Designing a nanobody against sirohydrochlorin cobaltochelatase

Target, sirohydrochlorin cobaltochelatase from Methanosarcinales: MDEIGILVMGHGSKLPYNKEIVESVAKNLAKKHDIRVQTAYMGMNEPSIEEGLRMLAETGVKRIVAVPIFLAHGVHTLKDIPRVLGVSEGKTESITVNGNTVEVSYAGPLGADERIADIAFSRVQEVL

Starting binder and first reference, numbered sequentially along the chain: QVQLQESGGGLVQAGGSLRLSCTTSGLTSIIVDMSWFRQAPGEEREFVGAIEVKNGNTDYADSVKGRFTISRDNAKNTFYLQMNSLKTEDTAVYYCAALVDDPDYPGLYYNYWGQGTQVTVSS

Predicted starting complex, target first:
């Protein structure tokens, strides 16, 4: 377990809302699962995905699982993120940072999960 | 350096109550949450609950919700786990831990743990 780090990836925005969501997800993952978690962004917020990978790799974790906080696949999750990571969705590749080898796996977006419908219904209830 | 020390463990009958304490020394502003975990023999350590240092908000595992309460006394640098309606399944070593955002070690992580205190619930 102390061999794994999670890279929680967001789109990034000049507005605070994406960063707030990504940080909330990261905190809850770290809090409940006792796993090191680092946030990263495609743009407009720091660190970048590339820098977040380096930061985690340098902590001594042996495997990084990169998870995109996106509802669905799109150009970013299918092309941009895999290009930066050097890893296709569902695959694992080795990277070397300052002489240390780390495996990187790229997980899918949130997708069609029943829990998202529960959240959506809560939002409906808030305006009734 | 941050040190955490649990106390208050012991033997208690099912249905009873027990209060655990976690005293802290040398804590810094990098602490995000103070949390309780437990581990029964042969099992993985599991999350019990947490209190967010900034705002006092609490979060609990489903298995203990409604029975366990986390509170704090800032004047004594102490966090508490009040355990009510105890069941034999609550038997475990209980640990307090600090979730930190440490600029020297990137990422949120539990960098500091207590030594643990045994809780045994008899039928």
């Amino acid at each position: 377990m102390d061999e794994i780090g999670i890279l929680v990836m967001g789109h990034g925005s000049k507005l605070p809302y994406n960063k707030e969501i990504v940080e909330s997800v990261a905190k809850n993952l770290a809090k409940k699962h006792d796993i090191r978690v680092q946030t990263a962004y495609m743009g407009m917020n720091e660190p970048s995905i590339e820098e977040g990978l380096r930061m985690l790799a340098e902590t001594g974790v042996k495997r990084i699982v990169a998870v995109p906080i996106f509802l669905a696949h799109g150009v970013h999750t299918l092309k941009d993120i895999p290009r930066v990571l050097g890893v296709s969705e569902g695959k694992t590749e080795s990277i070397t940072v300052n002489g240390n080898t780390v495996e990187v796996s790229y997980a899918g977006p949130l997708g069609a999960d029943e829990r998202i419908a529960d959240i959506a219904f809560s939002r409906v209830q808030e305006v009734l | 350096q941050v040190q955490l020390q649990e106390s208050g463990g012991g033997l208690v009958q099912a249905g009873g109550s027990l209060r655990l304490s976690c005293t802290t020394s040398g804590l810094t502003s990098i602490i995000v949450d103070m949390s309780w975990f437990r581990q029964a023999p042969g099992e993985e350590r599991e999350f019990v609950g947490a209190i967010e240092v900034k705002n006092g908000n609490t979060d609990y595992a489903d298995s203990v919700k409604g029975r366990f309460t986390i509170s704090r006394d800032n004047a004594k640098n102490t966090f508490y786990l009040q355990m009510n309606s105890l069941k034999t399944e609550d038997t475990a070593v209980y640990y307090c831990a600090a979730l930190v955002d440490d600029p020297d070690y990137p990422g949120l992580y539990y960098n500091y743990w207590g030594q643990g205190t045994q809780v045994t619930v008899s039928s």

All structures and binding effects here come from computed predictions, not laboratory measurements.

1. Problem: What happens to binding with D59->W + Y105->Q + L108->W + Y110->K? Solution: It likely drops sharply, and no reliable complex emerges. In the reference, binder D59 forms salt bridges with target K31 and K32, while L108 and Y110 lie against target K27 and K31, respectively. Removing an acid and adding a lysine may suit this lysine-rich helix poorly.

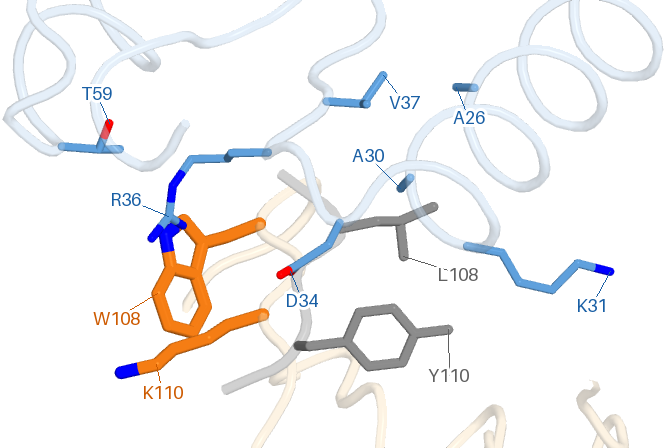
L108->W + Y110->K on the reference pose near target K31, D34 and V37, with old side chains gray, new ones orange and target residues blue. The close-ups each come from a single predicted structure, whose polar contacts are dashed; only those that persist from model to model count as bonds in the text.

2. Problem: Does V32->Q + L99->W + G107->D + Y110->D reduce binding? Solution: Yes, greatly, by prediction, leaving no dependable pose. Binder V32, L99 and Y110 rest on the target helix, and G107's backbone hydrogen-bonds to target Q38. Added bulk and polarity may spoil these close fits.

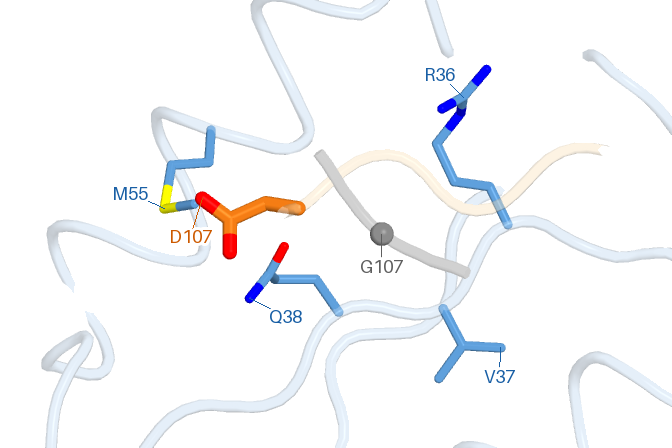
G107->D on the reference pose, near target V37 and Q38.

3. Problem: How would binding shift with D59->Y + L99->Y + G107->S + Y110->Q? Solution: It would probably weaken greatly; the binder cannot be placed with confidence. Tyrosine cannot replace binder D59's charge pairing and may crowd L99's place against target A30 and K31.

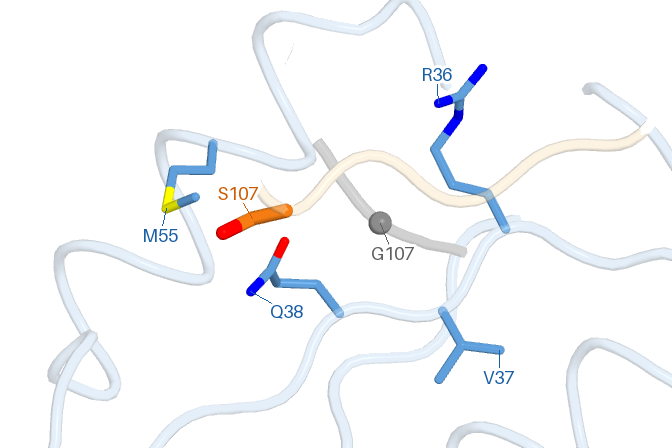
G107->S on the reference pose, near target V37 and Q38.

4. Problem: Is binding better after E52->D + D59->S + G107->I + Y110->D? Solution: No, it is predicted to be far worse, with the pose uncertain. Binder E52 pairs with target K27, which the shorter aspartate may not reach, and isoleucine stiffens the CDR3 loop where it meets target Q38.

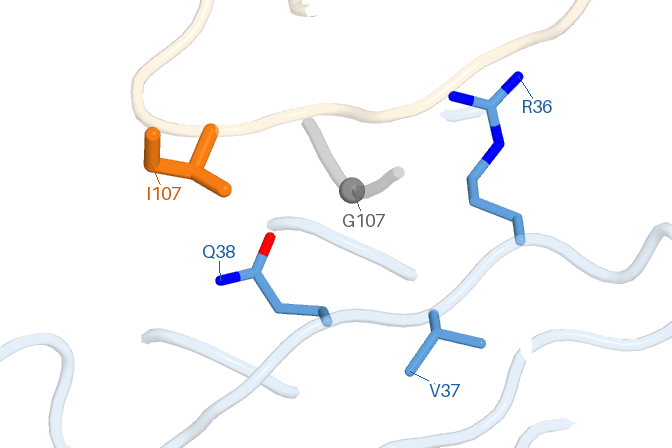
G107->I on the reference pose, near target R36 and Q38.

5. Problem: With Y109->P + Y110->D, would the binder hold on more firmly? Solution: No, far less firmly in the model, which finds no convincing pose. Binder Y109 covers target I35 and R36, while Y110 touches target D34 and hydrogen-bonds to K31's backbone. Proline may distort CDR3, and aspartate may repel target D34.

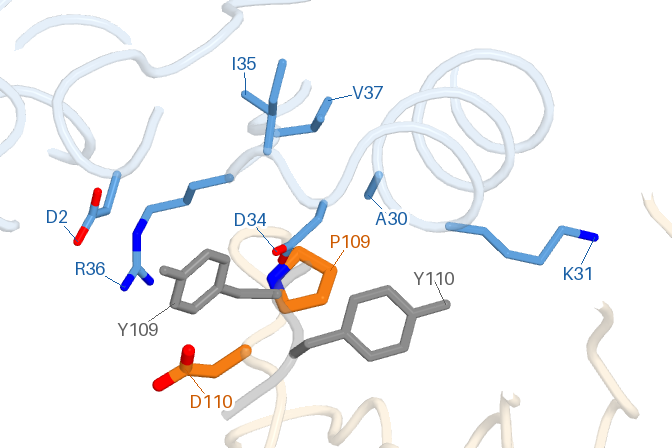
Y109->P + Y110->D on the reference pose, near target K31, D34 and R36.

6. Problem: Would D104->N + Y105->R bind any differently from the reference? Solution: Yes, more strongly by prediction, so this design becomes the reference. Binder Y105 only grazes target R36, neither new CDR3 residue makes a lasting contact, and Y109 loses target I35. The contacts do not explain the gain.

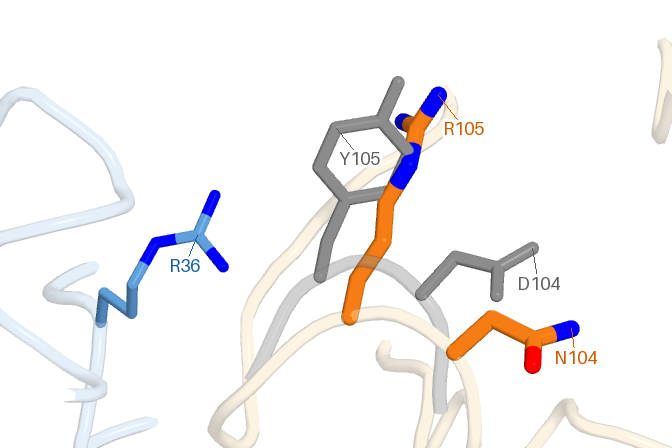
D104->N + Y105->R, with target R36.

7. Problem: What happens to binding with G107->N + Y109->S? Solution: It likely falls steeply. The binder shifts, with N107 and S109 making backbone hydrogen bonds to target T39 and V37. However, binder Y109's packing against target R36 disappears, and F47 and D59 stop leaning on target K31. The new bonds apparently do not compensate.

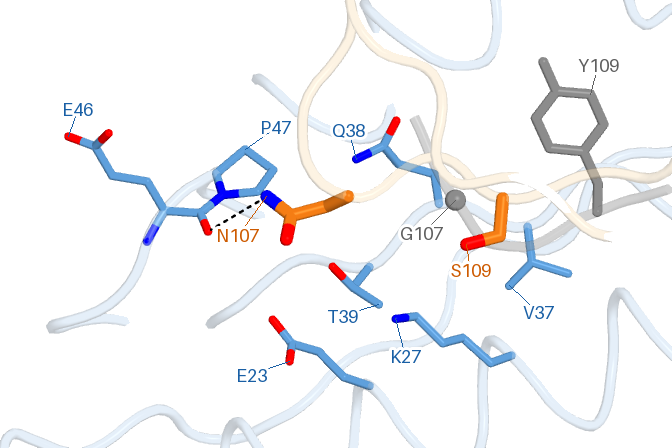
G107->N + Y109->S near target V37, Q38 and T39, with the old binder laid onto the new pose.

8. Problem: Does E52->Y + L108->I reduce binding? Solution: Yes, the model says it does. As the pose moves, binder position 52 trades a salt bridge with target K27 for a hydrogen bond to K31, and D33 also switches from K27 to K31. Binder I108 lacks the leucine's contact with target K27 and backbone bond to V37. Neglecting K27 may be the cost.

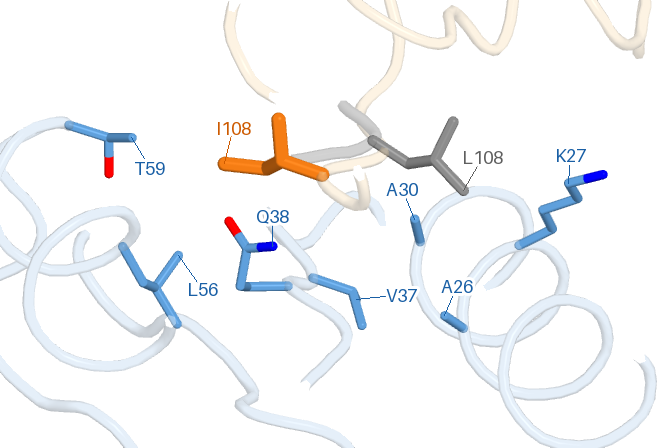
L108->I, near target K27, V37 and Q38.

9. Problem: How would binding shift with Y109->W + Y110->R? Solution: It would probably strengthen, making this design the reference. The binder repositions: W109 leaves the tyrosine's place by target R36 to lie on A26 and K27, hydrogen-bond to E23 and pair backbones with V37. Its broad ring, with an NH donor, plausibly ties helix and strand together. Binder R110 gives up the tyrosine's contacts with target K31 and D34 and sits against the like-charged R36.

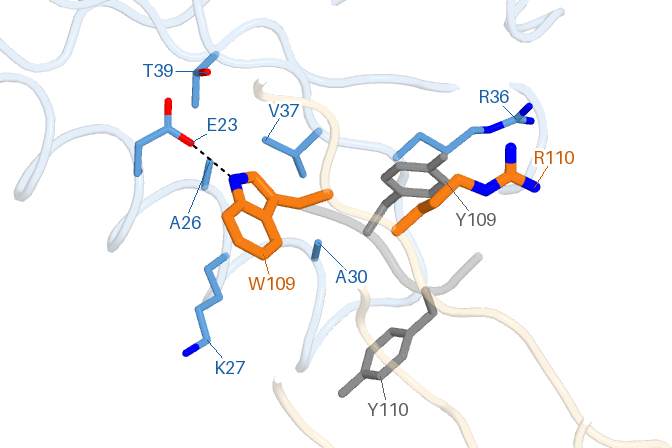
Y109->W + Y110->R near target E23, K27, R36 and V37, with the old binder laid onto the new pose.

10. Problem: Is binding better after D59->Q + L99->I? Solution: No, it is predicted to be about unchanged, so the reference stays. Binder Q59 replaces a salt bridge to target K32 with a hydrogen bond, and I99 covers target K27, A30 and K31 as leucine does. Both swaps seem to preserve enough of the original chemistry.

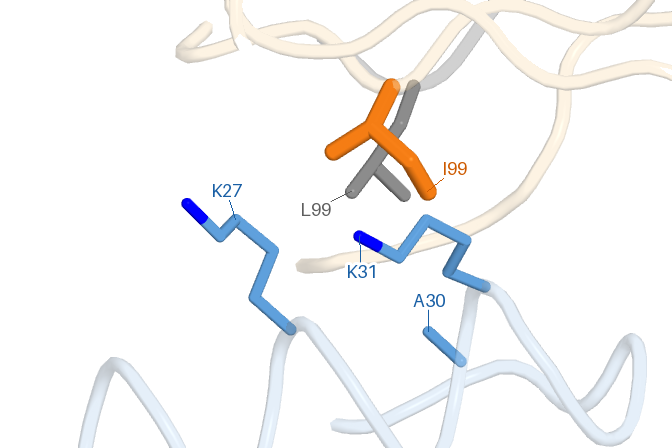
L99->I, near target K27, A30 and K31.

11. Problem: With K54->S + R110->Y, would the binder hold on more firmly? Solution: No, about as firmly in the model, and neither swap is kept. Binder position 54 has no lasting contact either way. Y110 removes the like-charge pairing with target R36 but only brushes it and A30. This suggests that W109 supplies most of design 9's gain.

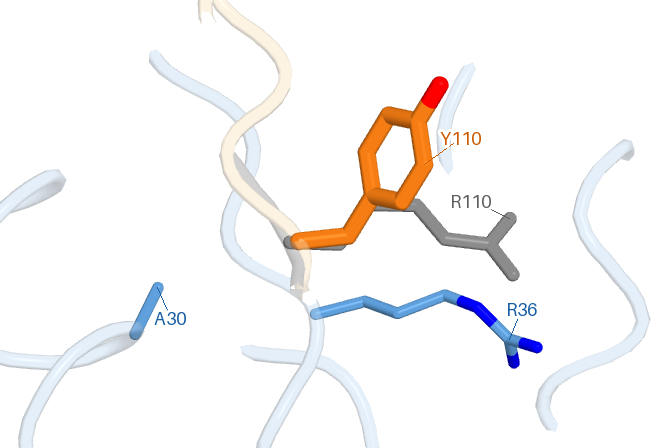
R110->Y, near target A30 and R36.

12. Problem: Would V32->N + M34->I + V53->A + D101->L bind any differently from the reference? Solution: Yes, more strongly by prediction, and it becomes the reference. Binder position 32 skims target K27 before and after, the others make no persistent contact, and L108 and R110 lose packing against target T59 and R36. Contacts offer no explanation, though the swaps might influence loop shape.

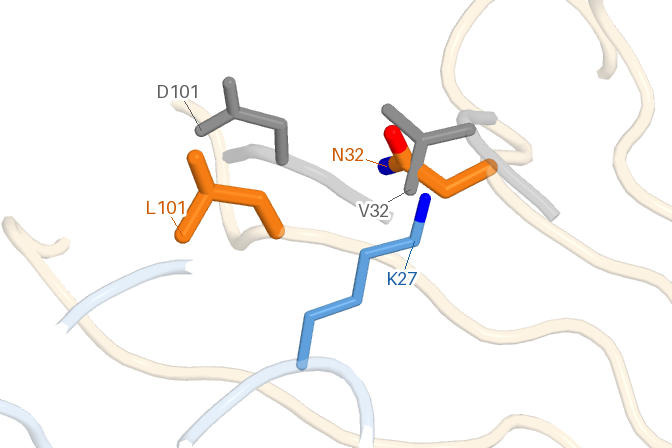
V32->N + D101->L, with target K27.

13. Problem: What happens to binding with D33->Q + E52->D + G107->L + W109->Q? Solution: It likely plunges, and no trustworthy pose remains. The swaps remove binder D33's charge, which pairs with target K27 and K31, and W109's ring. They also enlarge G107, whose backbone now bonds to target T39. Any of these could be responsible.

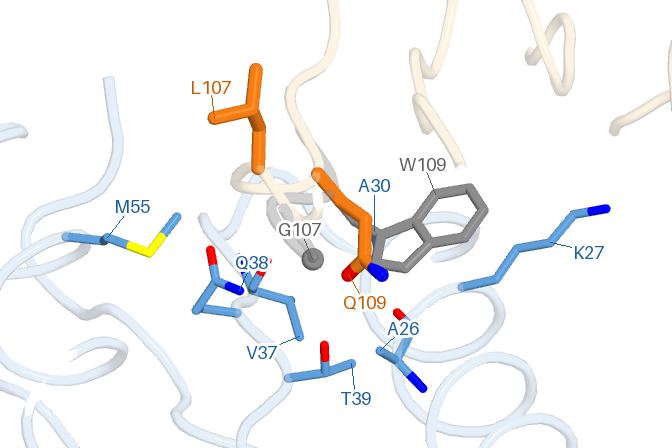
W109->Q + G107->L, near target K27, V37 and T39.

14. Problem: Does D33->H + A50->I reduce binding? Solution: Yes, the predicted loss is large. Binder H33 touches target K27 and K31 without aspartate's salt bridges. I50 contacts target K31 as alanine does, but binder F47 no longer does. Lost charge pairing is a plausible cause, perhaps with crowding.

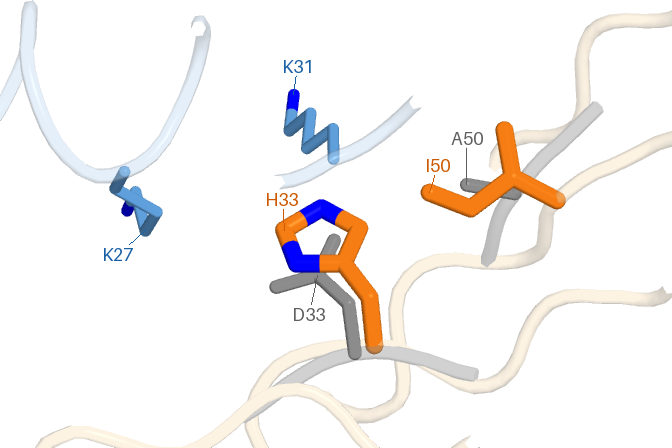
D33->H + A50->I, near target K27 and K31.

15. Problem: How would binding shift with D33->W + G107->V? Solution: It would likely weaken greatly. Binder W33 rests on target K31 without salt bridges. V107 touches target E23 and T39 but loses glycine's backbone bond, and W109's hydrogen bond to E23 goes too. A new bridge from binder D59 to target K31 apparently cannot offset this.

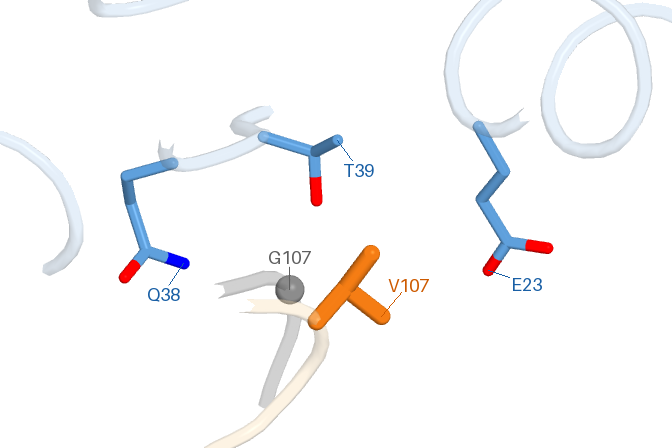
G107->V, near target E23 and T39.

16. Problem: Is binding better after S35->R + G107->A? Solution: No, it is predicted to be much worse, with no credible placement. Binder S35 lies at the edge of target K31, where arginine brings bulk and like charge. Even alanine may hinder binder position 107's approach to target T39.

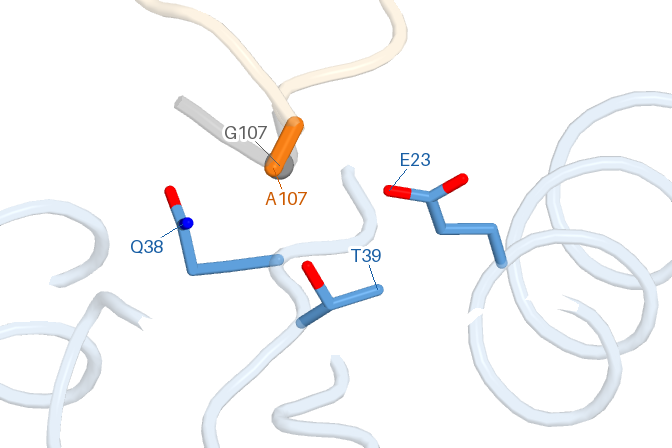
G107->A, near target E23, Q38 and T39.

17. Problem: With A50->L + L108->V, would the binder hold on more firmly? Solution: No, far less firmly in the model, and the pose becomes doubtful. Binder A50 sits against target K31, where leucine may not fit. L108 only grazes the target around V37 and Q38, but a beta-branched valine could alter CDR3's shape.

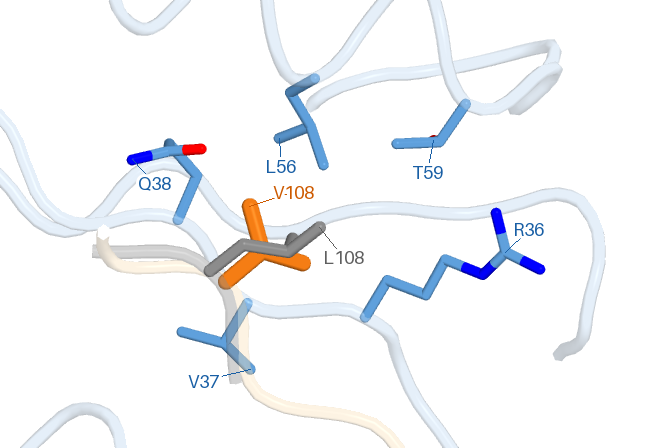
L108->V, near target V37, Q38 and L56.

Design 12 is the best overall and is predicted to bind far better than the start. It carries V32->N + M34->I + V53->A + D101->L + D104->N + Y105->R + Y109->W + Y110->R.

Final binder: QVQLQESGGGLVQAGGSLRLSCTTSGLTSIINDISWFRQAPGEEREFVGAIEAKNGNTDYADSVKGRFTISRDNAKNTFYLQMNSLKTEDTAVYYCAALVLDPNRPGLWRNYWGQGTQVTVSS

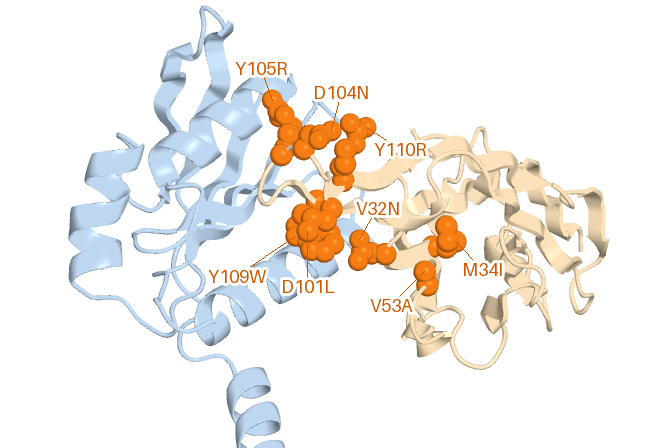
The final complex, with the target pale blue, the binder pale orange and side chains that differ from the start as orange spheres.

The predictions favor a binder that grips the target's lysine-rich helix and neighboring strand together. On the helix, they favor acidic D33 for target K27 and K31, an acid or polar group at 59 for K32, and nonpolar packing from F37, F47, a small A50 and leucine or isoleucine at 99. Along the strand, they favor glycine at 107, bonding to target T39, and tryptophan at 109, reaching target E23, A26, K27 and V37. In the final model, binder R105 and R45 also pair with target E58 and D34.

The predictions disfavor removing binder D33's charge, enlarging A50, replacing G107, shrinking position 109 or placing arginine at 35. These swaps always come with others, so each individual penalty is an inference.